Exploring a minibinder's interface with a MaoC family dehydratase

The target is a MaoC family dehydratase from a Dehalococcoidia bacterium, possibly one domain of the full protein. Its site combines a strand whose backbone is available for pairing with neighboring helices and loops that offer nonpolar and charged side chains.

Target sequence: MSTTLPPLTEETAKPGTALNGYDRTITRSDIETFVGRTGEDIGSYEEGGALSVPTGMLMGLYGPLIHGTFHYEAGVHVSSDLTVTRIPRAEEPLHIGGEVLELFEKNGNKYVTFSVEVDSAAGERLARVEHTSIYALRKRST

Starting binder, 71 residues: ELKLTLKEARELIVKYSGISEEEIKNWSIEEIANEAFEVIMQLNPKPPDNSRMRISFKIDEDEVELSVEYE

Backbone model:
């Protein structure tokens, strides 16, 4: 029986709430699929004999954090703020963690900001994303 | 800094993602914004080490704005 996740609400996602972390190894095949959407040359990501993880894949690591922590059906991207110490490489084992940083309401929309910390297997912080989404859209007239 | 209107976001998607204009004409504003966000991430080269990159999206009743900043 799988764990039933709570909905994302002001009660379940208070600032400081830890997200359920996960391990990820991004493969060369994953990167080939990602860059292939625009016809980009994968060679643009090769550096010093190693294949670097594209920025957009790093920014997308929030998904399994939030969906592994909350029952979260829809979100509208508002912002992603990426800080890189070192770009992760293909085939590098990573640990992804994070926490809820803030909830706020603006113009009837409800927002959540959370962190995504990308660490190497040795615990080195490689990158951090602060991602903001609308988790509850304002009701519009029908 | 790069800013896109909703029309420009649609054009970007068609140009770079292989999704046809016919397919996206029925998309919601949210679907268009999320896909344009993904395309912008693919078009930006990887940042140098020790760098910061911000991509933001703003939605208002009549407008969508995507912006990209580097430091």

All structures here are computer models, and every effect on binding is predicted from them rather than measured.

At the start, the binder's second strand, from Asn50 to Phe57, forms backbone hydrogen bonds along the target between Val78 and Thr85. Its third helix meets target Phe34, Met59, His77 and their neighbors, while the connecting loop reaches target Glu47, Thr55 and Ile87. Each trial makes swaps in the working design, the best binder so far, and is compared with it.

What happens when the binder's pairing strand takes Asn50 to His and Ser56 to Ile? The pair is predicted to be neutral and is not kept. Binder Asn50 makes backbone hydrogen bonds with target Val84 and Thr85, and binder Ser56 rests against target Ser79. Backbone pairing can often survive a new side chain, but the variant's placement is too uncertain to tell whether it does here.

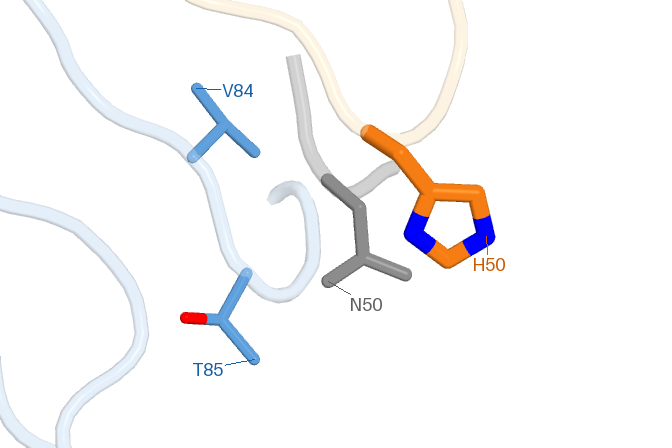
Asn50 to His is shown by target Val84 and Thr85, with the old side chain gray, the new one orange and target residues blue. Dashes in these pictures mark polar contacts in a single prediction; the discussion ignores those that don't recur across predictions.

How does Gln42 to Asp, in the binder's third helix, fare? It ranks about the same, so Gln stays. The glutamine lies against target Phe34 and Thr38 and hydrogen-bonds to the backbone of that phenylalanine. Aspartate is shorter and negatively charged, but the model cannot place it reliably, leaving the result unexplained.

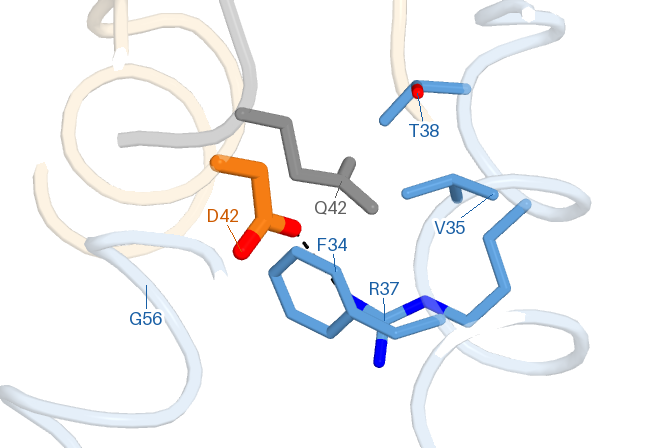
Gln42 to Asp is shown with target Phe34, Arg37 and Thr38.

What comes of Asp49 to Tyr in the binder's loop, with Ser56 to Trp in its strand? Predicted affinity is essentially unchanged, and neither swap is adopted. Binder Asp49 touches target Arg86 and hydrogen-bonds to the backbone of target Ile87, whereas Tyr finds no consistent partner. Trp meets target Ser79 just as Ser does. Elsewhere, binder Phe37 gains contact with target Ser80, binder Lys46 leaves target Ser52, and some backbone pairing with target Val84 and Thr85 disappears. The gains and losses may offset each other.

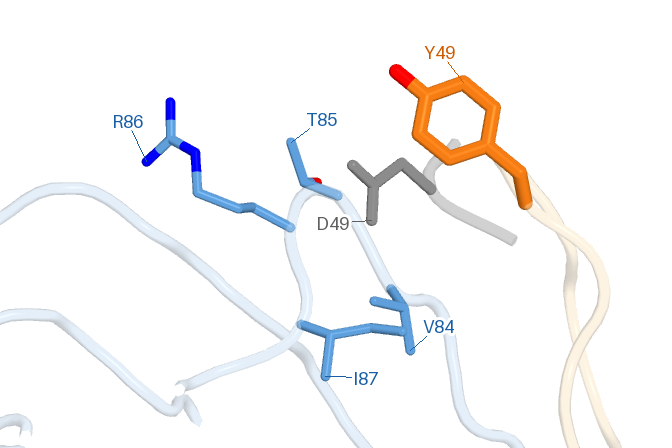
Asp49 to Tyr is shown beside target Arg86 and Ile87.

Does Asp49 to Pro, alone, alter the ranking? It leaves the design about level, and Asp remains. Proline restricts the binder's loop and lacks the carboxylate that suits the area around target Arg86 and Ile87. With no dependable model of its contacts, the reason it is tolerated is unclear.

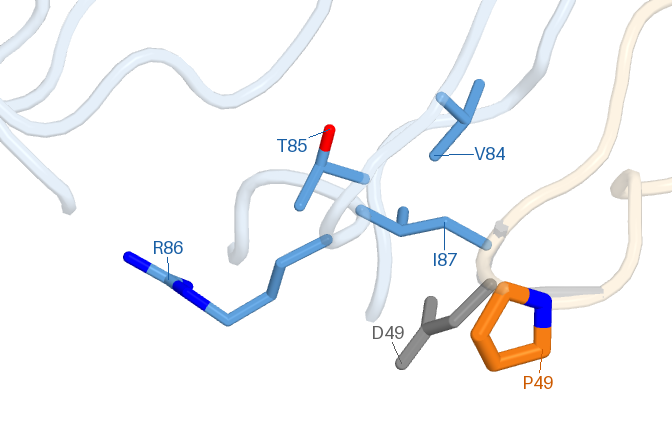
Asp49 to Pro appears with target Val84, Thr85, Arg86 and Ile87.

What does Gln42 to Leu do in the binder's third helix? The swap is predicted to be neutral and is set aside. Leucine cannot make glutamine's hydrogen bond to target Phe34, but it still touches that residue and target Thr38, and adds target Arg37. Binder Lys46 loses contact with target Ser52. Nonpolar contact may make up for the missing bond.

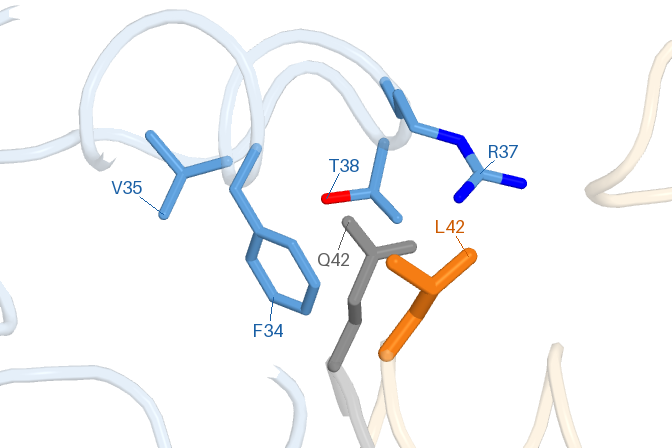
Gln42 to Leu is drawn with target Phe34, Val35, Arg37 and Thr38.

How does the binder's loop respond to Asn44 to Gly and Pro47 to Leu? This variant is predicted to bind more tightly and becomes the working design. Binder position 44 only grazes the target, at Tyr45 before and Thr55 after. Binder Pro47 touches target Thr55 and Ile87, while Leu keeps only Thr55. Binder Lys46 and Met53 also lose their contacts with target Ser52 and Thr55, respectively. Added contact therefore does not explain the gain. Introducing glycine and removing proline may let the loop settle more comfortably, though neither swap can be credited alone.

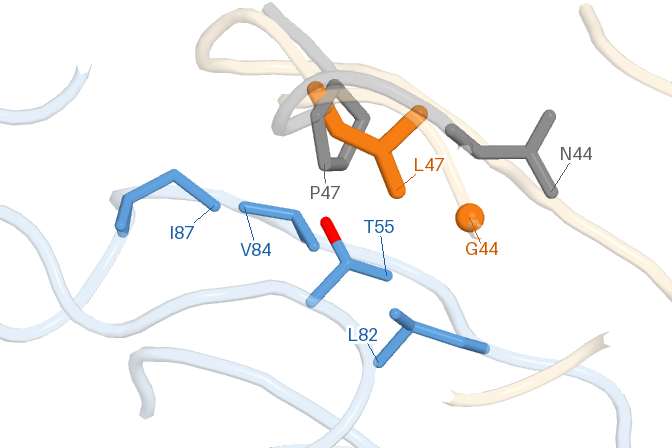
Pro47 to Leu and Asn44 to Gly are shown with target Thr55, Leu82, Val84 and Ile87.

What follows from Ser51 to Gly in the binder's pairing strand? The rank hardly moves, and Ser is retained. Both residues make the backbone hydrogen bond to target Val84, and the backbone of binder Leu47 gains one to target Thr55. The serine side chain seems to contribute little.

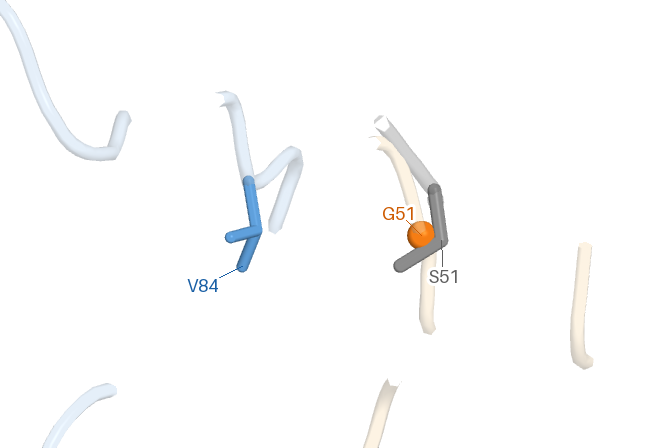
Ser51 to Gly is shown next to target Val84.

With the loop altered, how does Gln42 to Leu compare? Predicted affinity is about the same, so the working design stands. Here the binder's Gln touches target Phe34 and Thr38, while Leu touches Phe34 and Arg37. Trading one neighbor for another appears to be an even exchange.

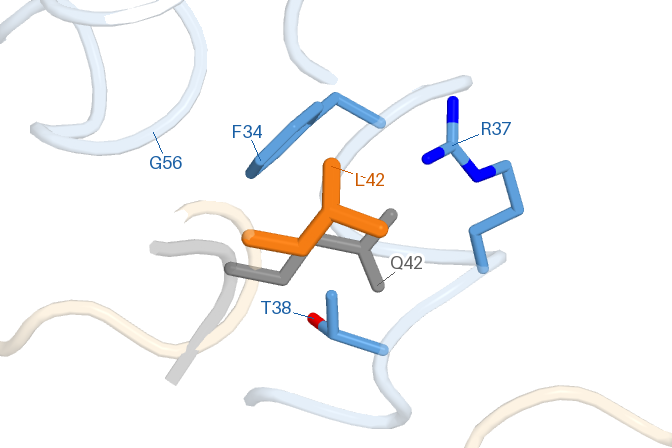
Gln42 to Leu appears among target Phe34, Arg37, Thr38 and Gly56.

What is the effect of two binder loop swaps, Asp49 to Glu and Glu61 to Phe? Together they are predicted to be deleterious and are dropped. The longer Glu49 still meets target Arg86 but lacks aspartate's hydrogen bond to target Ile87, while binder Met53 regains target Thr55. Binder position 61 has no lasting target contact in either form. The lost bond is an incomplete explanation, since the earlier Tyr49 variant loses it without falling in rank. A nonpolar ring in a possibly exposed loop could also carry a cost.

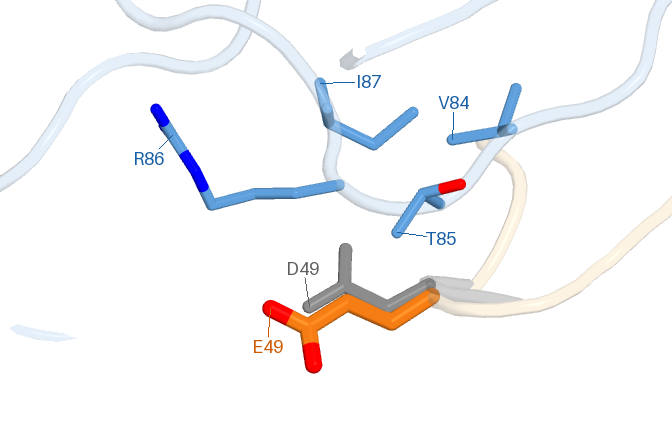
Asp49 to Glu is drawn near target Arg86 and Ile87.

Where does Ser51 to Val leave the binder? It ranks lower, and Ser stays. Valine generally suits strands, but this variant's position is uncertain, so the fate of the backbone bond to target Val84 is unknown. Since Ser and Gly are both tolerated, one possibility is that a branched side chain crowds this spot.

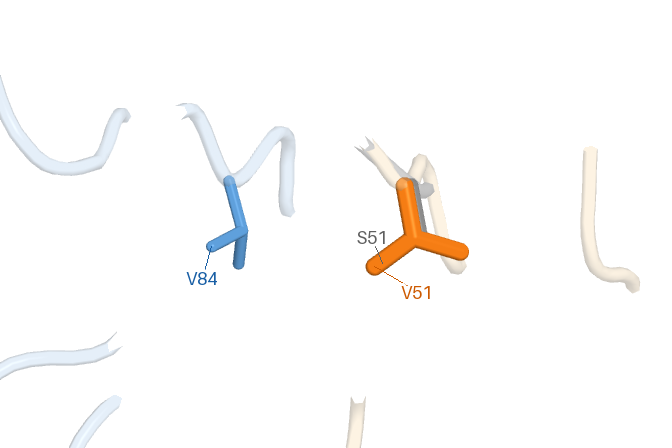
Ser51 to Val is shown with target Val84.

What if Asp49 to Pro comes with Ser56 to Asp? The binder is predicted to bind more weakly, and both swaps are discarded. Proline gives up the contacts with target Arg86 and Ile87 and merely brushes target Val84 and Thr85. Binder Asp56 still meets target Ser79, but brings a charge that may be awkward there. Proline alone is neutral in the starting design, which casts suspicion on Asp56, although the loop has since changed and either swap could be responsible.

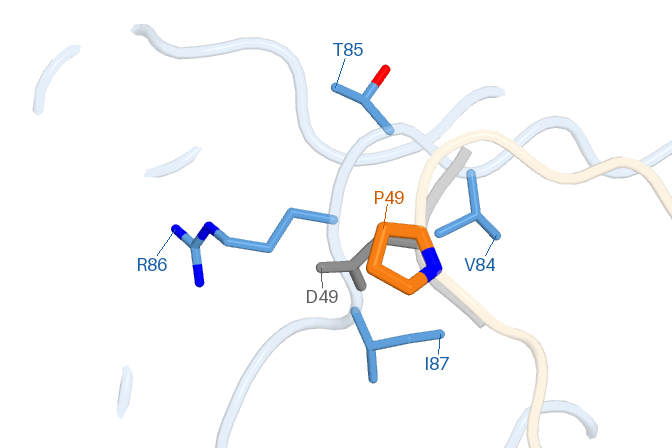
Asp49 to Pro is shown alongside target Val84, Thr85, Arg86 and Ile87.

Does Glu63 to Ala, in the binder's third strand, make a difference? It is predicted to be neutral and is not carried forward. Neither residue consistently reaches the target, which fits a charge that matters little to the interface.

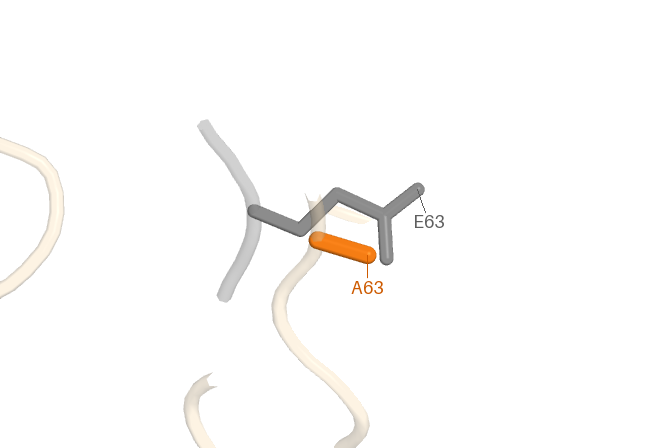
Glu63 to Ala is shown with no target residue near enough to draw.

How does Ala9 to Ile, in the binder's first helix, turn out? It is superior by the score and joins the working design. Neither side chain holds a target contact. Elsewhere, binder Asn34 gains a hydrogen bond to the backbone of target Gly75, and binder Glu38 loses touch with target His77. The larger nonpolar residue may adjust the binder's own packing and so shift its third helix.

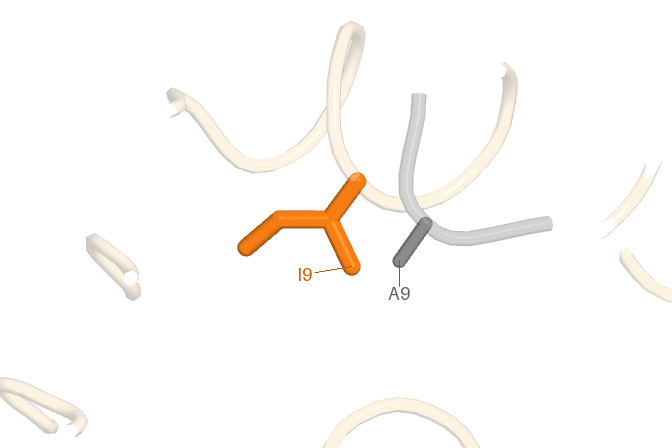
Ala9 to Ile is shown, with the target too distant to appear.

What results from Ile59 to Met in the binder's second strand and Ser67 to Ile in its third? Predicted affinity is higher, and both swaps are kept. Binder Ile59 has no regular target partner, whereas the longer, flexible Met lightly touches target Val76 and Ile134. Binder position 67 makes no persistent contact either way, though Ile favors strand structure. Better reach, a steadier sheet or both could account for the gain.

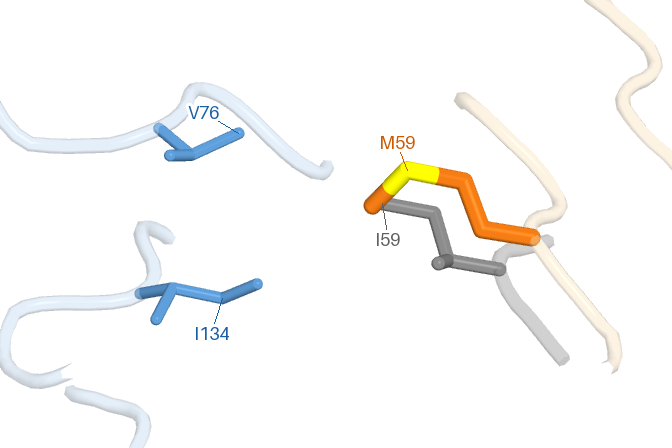
Ile59 to Met is shown with target Val76 and Ile134.

What does Met41 to Leu do in the binder's third helix? The variant ranks higher and becomes the working design. Methionine here touches target Met59, while leucine touches target Gly56 as well. Binder Phe37 now reaches target Tyr62, the backbone of binder Leu47 hydrogen-bonds to target Thr55, and the binder's own Met59 settles against target Val76. Compact leucine may fit the surface left open by the target's glycine, seating the binder more closely.

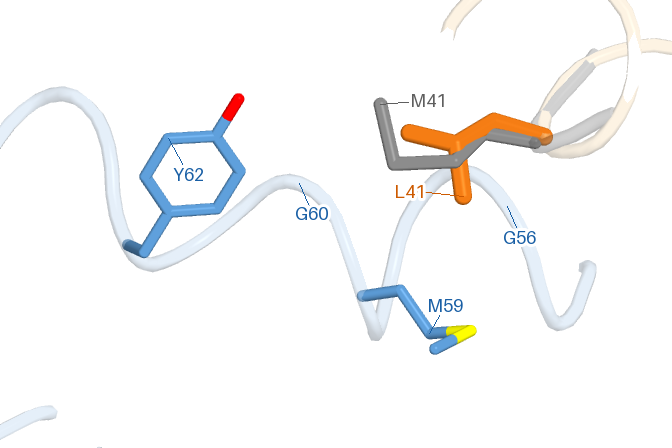
Met41 to Leu is drawn with target Gly56, Met59, Gly60 and Tyr62.

Next to binder Leu41, how does Gln42 to Leu fare? It ranks about level, so Gln is kept. Both residues contact target Phe34, Arg37 and Thr38, but Leu forfeits the hydrogen bond to Phe34. Meanwhile binder Lys46 gains a hydrogen bond to the backbone of target Ser44, and binder Met53 meets target Met59. These changes may balance out.

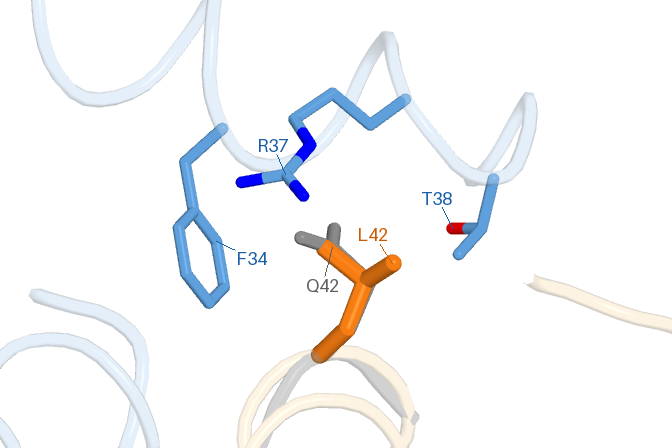
Gln42 to Leu is shown against target Phe34, Arg37 and Thr38.

The best design overall carries Ala9 to Ile, Met41 to Leu, Asn44 to Gly, Pro47 to Leu, Ile59 to Met and Ser67 to Ile. It ranks far higher than the start, and its interface is predicted with confidence.

Final sequence: ELKLTLKEIRELIVKYSGISEEEIKNWSIEEIANEAFEVILQLGPKLPDNSRMRISFKMDEDEVELIVEYE

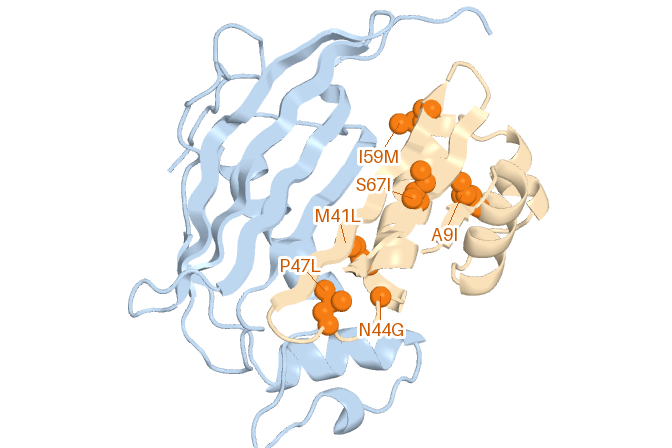
The whole final complex has the target in pale blue, the binder in pale orange and the side chains that differ from the start as orange spheres.

For this target, the predictions favor a binder strand at positions 50 to 57 that pairs with the target backbone from Val78 to Thr85, with binder Arg52 and Arg54 forming salt bridges to target Asp81. They favor nonpolar side chains alongside it: binder Phe37 against target Tyr62 and His77, binder Leu41 and Ile55 against target Met59, and binder Phe57 and Met59 against target Val78. Polar contacts complete the modelled interface, joining binder Glu30, Asn34, Lys46 and Asp49 to target Arg140, His77, Glu47 and Ile87, respectively. Many of these positions are never varied, so their roles rest on the model alone.

Binder Leu41 and Ile9 are each favored individually, the latter a reminder to look beyond the contact surface, while Gly44 with Leu47 and Met59 with Ile67 are supported only as pairs. Binder position 42 accepts Gln or Leu, and position 51 is best kept small. The predictions argue against Val51 in the binder, and against combining Glu49 with Phe61 or Pro49 with Asp56.